Mutating a minibinder against a Herbaspirillum signal peptide protein

The starting design was a 76-residue minibinder set against a signal peptide protein from Herbaspirillum, on a patch of strands and loops rich in acidic side chains. All structures and binding effects described here were computed, not measured.

Target sequence: MGSLMLRRGLLAAALALVSATAPAPSEAASSGPAANAAEGSLQQTLMTHALVLRGQIDGREIQLSLQPKKNEDGLEGRYFFFGGSPEILVAGEVDGDDLIMEESVNGKDVSGQWEGRRQGQSITGTWSSADGAVTKPFALQLP

Starting binder: RRIERLRIRRVRELREDADGIDLVLEDADGNEIRAHRDKRDPDRVTVDPPPPAGAPRGFTYFNDGEPITFRYRRVQ

This is the structural model for those sequences.
Amino acid sequence: MGSLMLRRGLLAAALALVSATAPAPSEAASSGPAANAAEGSLQQTLMTHALVLRGQIDGREIQLSLQPKKNEDGLEGRYFFFGGSPEILVAGEVDGDDLIMEESVNGKDVSGQWEGRRQGQSITGTWSSADGAVTKPFALQLP
Amino acid sequence: RRIERLRIRRVRELREDADGIDLVLEDADGNEIRAHRDKRDPDRVTVDPPPPAGAPRGFTYFNDGEPITFRYRRVQ
């Protein structure tokens, strides 16, 4: 291996992080080659595949499972906060790379709403309380 | 473009029969909204009071743990 840069690596390799500002798939590289999901529109991916996504709402880590509904358009799923929270139901729709969902803690009342957009390997946006009075950022990492 | 939807807080009443689904809903502001979806033409949805021009094209509600999404392709 020429490792040209390796030999000089100049350890600048560390600086390879130079391009790292490249939204370099930061840890993405390790969470990896989530396959084509990252390349197609979010809508196309979710029309045929369930997804399990890790991410955060206002810094609190979650895992979200989403899947297409069986006999109608739209998505359904659930998420939980790590640390022992109950699962929270979600449902909504995706259009292109735009995602909107409602959630319910008790299966009857809407407790919050999600509005986000895929950008690259992530989906980011805003979670808001049912009445909209409280808003929080969320970010989800595509697999 | 963003997906725009009515903000529904909960279902107050739900009646389903052979003709369709009738709903009395509470929106996020506490106002009552009535909706009907015709089973013979699911794209035909009546919403009362009707949403303003350019209004959201649908909503989600939960019925005992089952999430249900309406989308308006045609407004009566």

Near the binder's N-terminus, Arg2 formed a salt bridge with target Glu115, Ile3 lay against Ile100 and its neighbors, and Arg5 paired with Glu93 and Glu102. Further along, binder Phe62 rested among target Leu89, Val110 and nearby residues, while Arg71 bridged to Asp73 and Glu93. Backbone hydrogen bonds tied binder Arg9 to target Val110, Asp64 and Gly65 to Gly107, and Pro67 to Lys69. This design served as the current lead when the steps began.

The first step mutated binder Ile3 to Met and Phe62 to Asn. After these mutations, the binder was predicted to hold the target far more loosely than the current lead did. No reliable placement emerged, so only the old contacts offer clues. Phe62 had spread its ring across target Leu89, Val110 and the stretch from Glu102 to Ser104, a surface that small, polar Asn probably could not cover. Flexible Met may also have fitted less well against target Ile100.

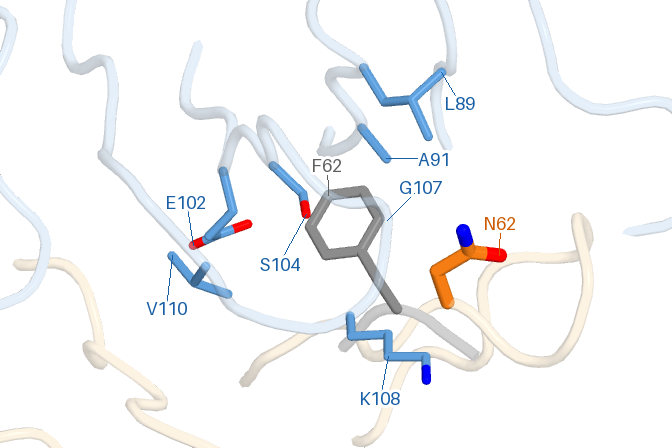
Binder Phe62 to Asn near target Leu89, Glu102 and Val110, with the old side chain gray, the new one orange and target residues blue. Only one of the repeated predictions is pictured each time, with dashes for its possible hydrogen bonds; some don't hold up in repeat predictions, and the text doesn't count them.

Next came Arg5 to Ile and Gly65 to Ala. Basically, the pair pushed predicted binding downward, leaving the binder's position uncertain. Ile is nonpolar and cannot reproduce the salt bridges from Arg5 to target Glu93 and Glu102. Ala keeps the backbone groups through which Gly65 bonded to target Gly107, but may have restricted the loop's shape.

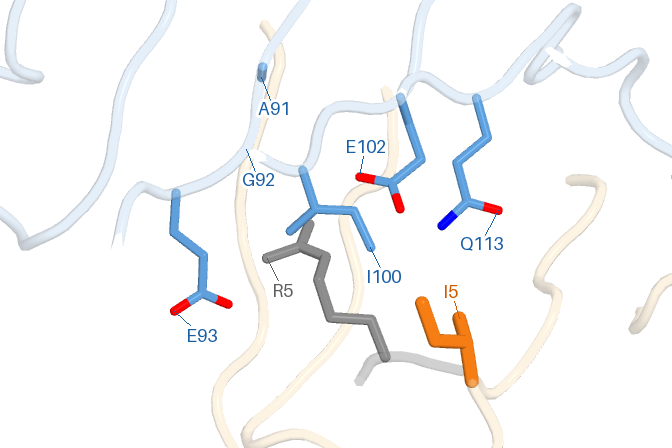
Binder Arg5 to Ile near target Glu93, Ile100 and Glu102.

With Ile8 to Ala and Phe62 to Leu, the binder's modelled hold on the target loosened sharply. There was no trustworthy complex to inspect. Ile8 had only grazed target Val110, making the well-embedded Phe62 the likelier source of trouble. Leu is still hydrophobic, so the patch around target Leu89 may need the breadth of a flat ring.

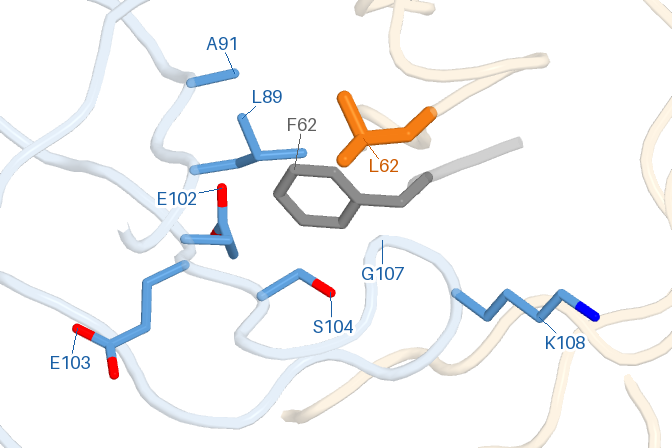
Binder Phe62 to Leu near target Leu89, Glu102 and Ser104.

With Arg5 to Gln and Ile8 to Asn, predicted binding weakened greatly, and the binder had no well-defined seat. Gln can donate hydrogen bonds, but it is shorter than Arg and offers no positive charge to target Glu93 and Glu102. Asn also put a polar group where Ile8 had brushed the nonpolar target Val110.

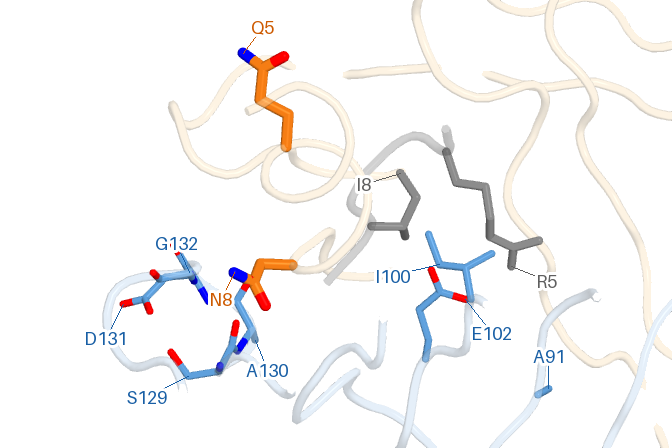
Binder Arg5 to Gln and Ile8 to Asn near target Ile100, Glu102 and Asp131.

Applied to this binder, Arg5 to Tyr and Arg9 to His were predicted to be detrimental to binding. The arrangement of the complex was again unclear. A Tyr ring might lie against target Ile100, but it cannot form salt bridges with the nearby glutamates. Arg9 had bonded to target Val110 through its backbone, which His could in principle still do.

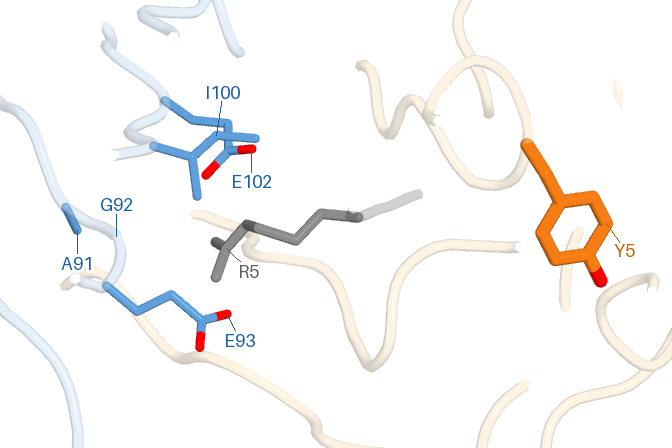
Binder Arg5 to Tyr near target Glu93, Ile100 and Glu102.

After Ile3 to Val and Arg7 to Asp, the binder was expected to grip more loosely than the current lead, and it could not be placed with confidence. Val has one carbon fewer to offer target Ile100 and Val94. Arg7 had hydrogen-bonded to target Gln113, and Asp both shortened that reach and brought negative charge toward an acidic surface.

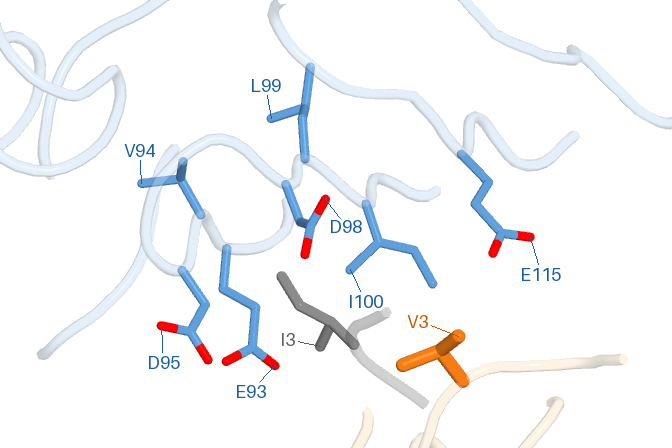
Binder Ile3 to Val near target Val94, Asp95 and Ile100.

The following step paired Ile8 to Val with Arg9 to Glu. Basically, these pushed computed binding steeply downward, with no dependable pose. Ile8 had made little contact, and the bond from Arg9 to target Val110 involved only backbone. Still, target Asp109 and Asp131 lay nearby, so Glu may have been repelled. None of the mutations so far was kept.

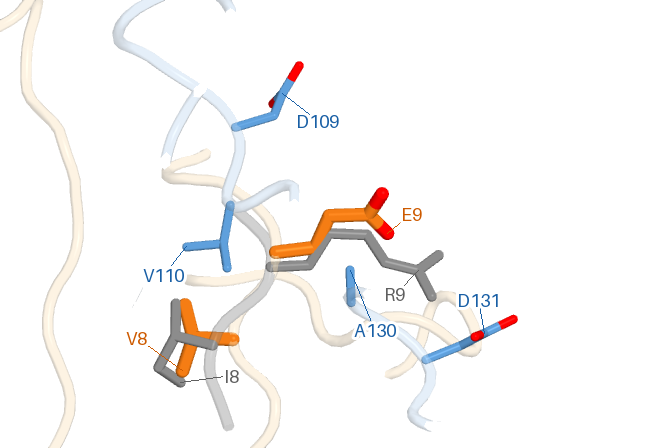
Binder Arg9 to Glu and Ile8 to Val near target Asp109, Val110 and Asp131.

With Pro42 to Leu and Asp43 to Arg, the predicted hold on the target tightened. Neither loop residue had made lasting contact before, and Leu42 still made none. Arg43, however, lay against target Glu72 and formed a salt bridge with Asp73, so reversing the charge beside this acidic loop plausibly helped. The binder shifted, bringing its Thr69 against target Gly92 while its Arg71 let go of Asp73. This variant became the current lead, with both mutations carried forward.

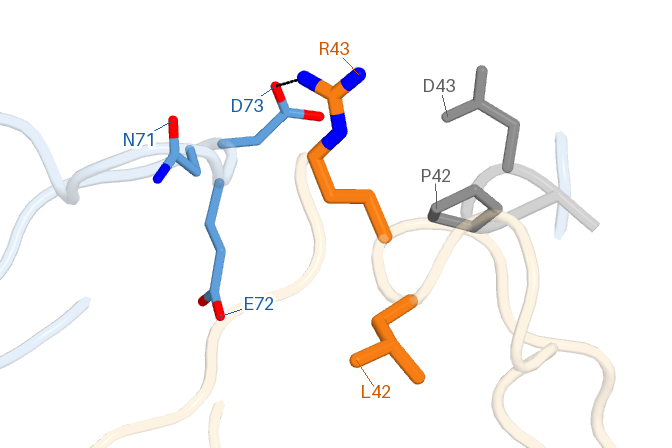
Binder Asp43 to Arg and Pro42 to Leu near target Asn71, Glu72 and Asp73.

With Leu14 to Glu and Asn63 to Ile, modelled binding weakened. Position 14 stayed clear of the target, and position 63 only skimmed target Gly107 before and after. As the binder moved, its Arg7 settled against target Gln113 and its Arg57 paired with Asp95, but its Asp64 lost a salt bridge to Lys108. These contacts offered no clear explanation, and the pair was dropped.

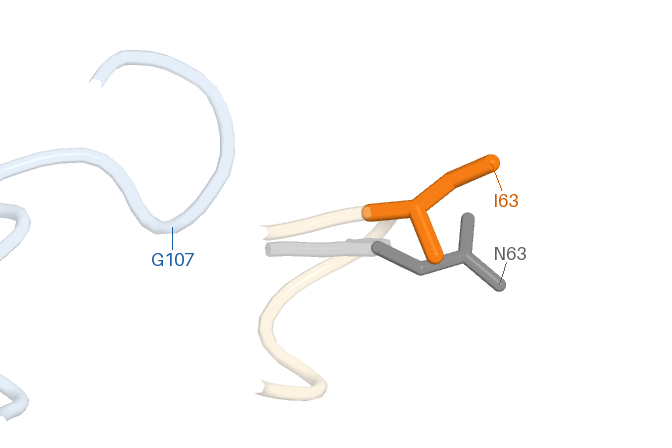
Binder Asn63 to Ile near target Gly107.

Applied to the current lead, Arg2 to Pro and Phe59 to His were predicted to be highly detrimental, and no credible pose was found. Arg2 was by then only just touching target Glu115, and Phe59 had no consistent contact, so lost contacts explain little. Pro may have constrained the backbone beside binder Ile3, or His may have disturbed the strand carrying Thr60 and Phe62.

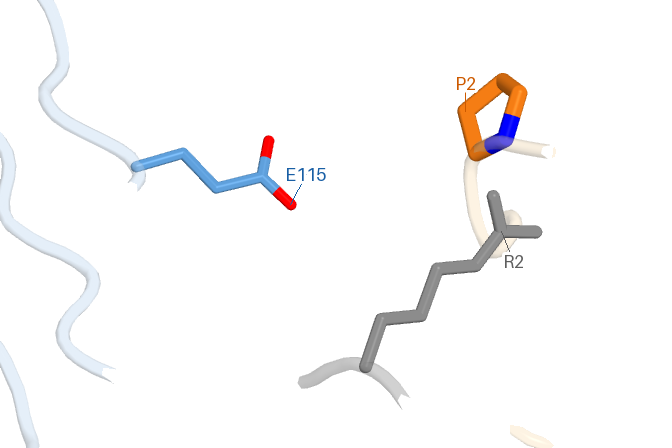
Binder Arg2 to Pro near target Glu115.

After Leu14 to Glu and Ile21 to Val, the binder was predicted to hold on about as tightly as the current lead. Both strand positions remained out of contact with the target. In a shifted pose, binder Arg37 and Leu42 met target Glu72 and Arg57 paired with Asp95, while the bridge from binder Asp64 to target Lys108 disappeared. The gains and the loss may have balanced, and the current lead stayed.

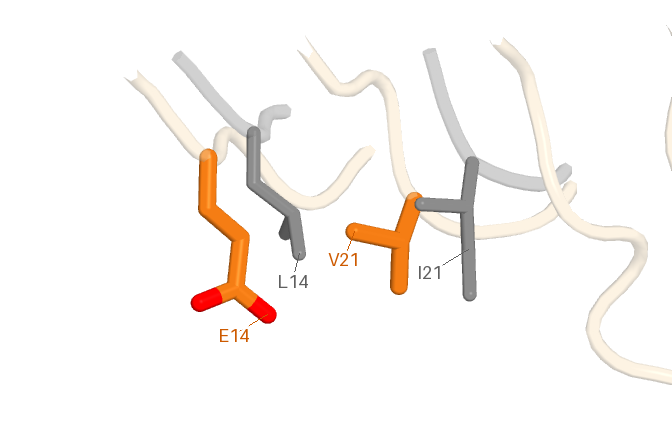
Binder Leu14 to Glu and Ile21 to Val, with no target residue close enough to be drawn.

Then came Val47 to Leu with Asn63 to Ile. Basically, this combination pushed predicted binding strongly upward. Neither Val47 nor Leu47 engaged the target, and Ile63 merely brushed target Gly107, as Asn had. The pose shifted, and binder Arg57 gained salt bridges to both target Glu93 and Asp95, although Asp64 lost its bridge to Lys108. The larger Leu may have adjusted the binder's own packing, helping Arg57 reach both acids. Ile63 had also appeared in a weaker variant, so its effect may depend on its partner. Both mutations entered the current lead.

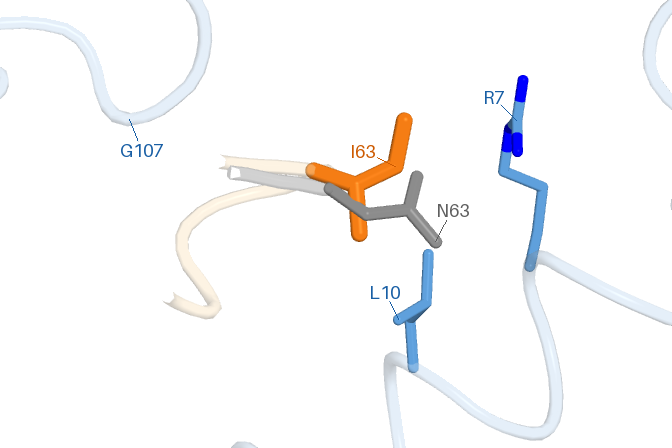
Binder Asn63 to Ile near the target's Arg7, Leu10 and Gly107.

With Arg5 to Asn and Arg10 to Tyr, the computed hold loosened drastically, and the binder's placement became unreliable. Arg5 had been bridging target Glu93 and Glu102, and Arg10 had been paired with target Asp109. Neither replacement is charged, so the likely cost was ion pairing at two separate sites.

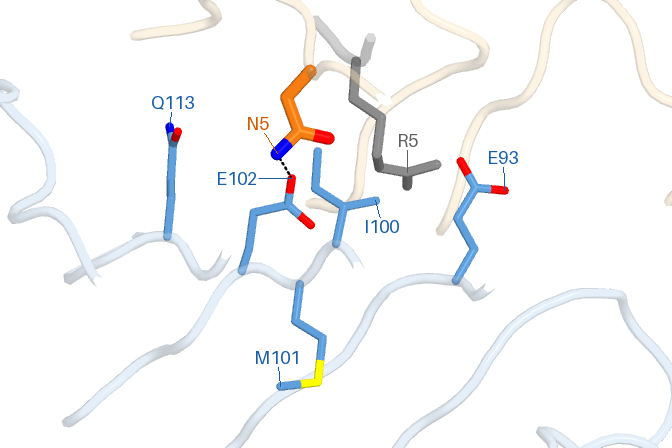
Binder Arg5 to Asn near target Glu93, Ile100 and Glu102.

With Arg9 to Ile and Leu14 to Tyr, predicted binding weakened. Ile9 kept the backbone bond to target Val110 and added contact with Ala130, while Tyr14 stayed off the interface. But the binder moved, its Arg10 no longer rested on target Asp109, and its Arg57 lost both salt bridges. Those losses probably outweighed the small nonpolar gain.

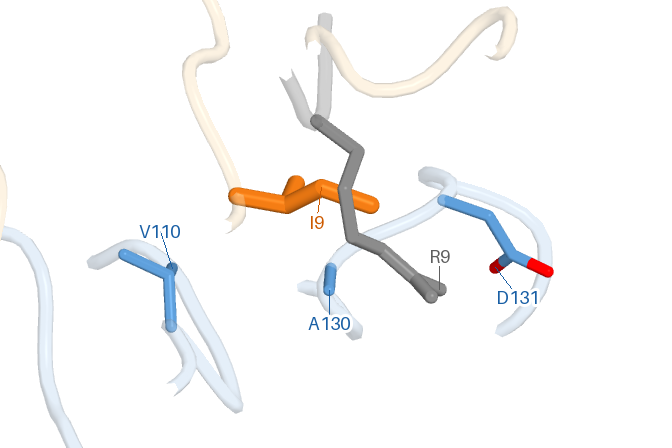
Binder Arg9 to Ile near target Val110, Ala130 and Asp131.

Applied to this binder, Glu16 to Gln and Arg71 to Trp were predicted to be very detrimental. Position 16 had no sustained contact either way. Trp71 spread over target Asp73, Gly74 and Glu93 but gave up the salt bridge to Glu93. The shifted binder gained contacts elsewhere, including one from its Arg37 to target Glu72, yet its Ile3 and Arg5 lost packing against Glu93, and Ile3 left Asp95. A bulky neutral ring seemed a poor substitute for charge here.

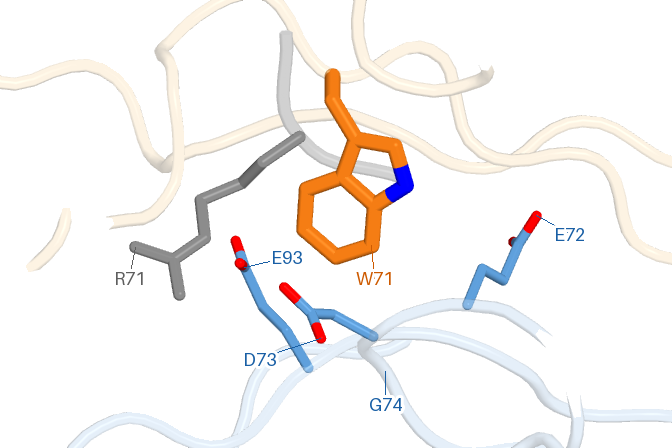
Binder Arg71 to Trp near target Asp73, Gly74 and Glu93.

After Ile63 to Pro and Arg71 to Tyr, the binder was expected to hold on far more loosely than the current lead, with no convincing pose. Tyr, like Trp, cannot form a salt bridge with target Glu93. Ile63 had scarcely met target Gly107, but Pro lacks a backbone NH and could have distorted the strand right beside binder Phe62.

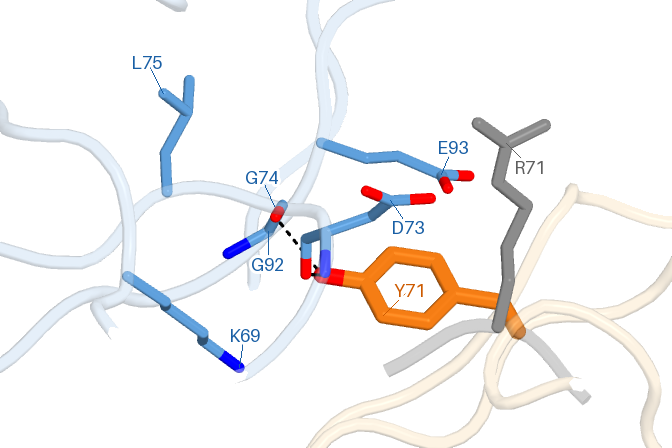
Binder Arg71 to Tyr near target Asp73, Gly74 and Glu93.

The best design overall therefore carried Pro42 to Leu, Asp43 to Arg, Val47 to Leu and Asn63 to Ile. It was predicted to bind far better than the starting design, with a confidently modelled interface.

Final binder: RRIERLRIRRVRELREDADGIDLVLEDADGNEIRAHRDKRDLRRVTLDPPPPAGAPRGFTYFIDGEPITFRYRRVQ

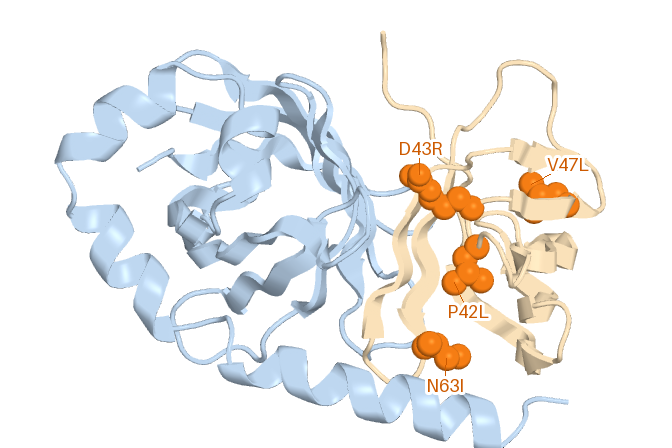
The whole final complex, with the target pale blue, the binder pale orange and side chains that differ from the start as orange spheres.

Mutations always came in pairs, so lessons about single positions are inferences. The predictions favor long, positively charged side chains facing this target's acids: binder Arg5 at Glu93 and Glu102, Arg57 at Glu93 and Asp95, Arg71 at Glu93, Arg43 at Asp73, Arg10 at Asp109 and Arg2 at Glu115. They also favor a broad aromatic ring at binder position 62, against target Leu89 and Val110, and a branched hydrophobic residue the size of Ile at position 3, against target Ile100. Binder Thr60 supplies a hydrogen bond to target Glu102, while the backbones of Arg9, Gly65 and Pro67 fasten to target Val110, Gly107 and Lys69.

The predictions argue against neutral replacements for binder Arg5 or Arg71, smaller side chains at position 62, acids at positions 7 and 9, and proline at positions 2 and 63. They favor keeping Leu47 and Ile63 together, since residues with little or no target contact may still set how well the charged side chains meet their partners.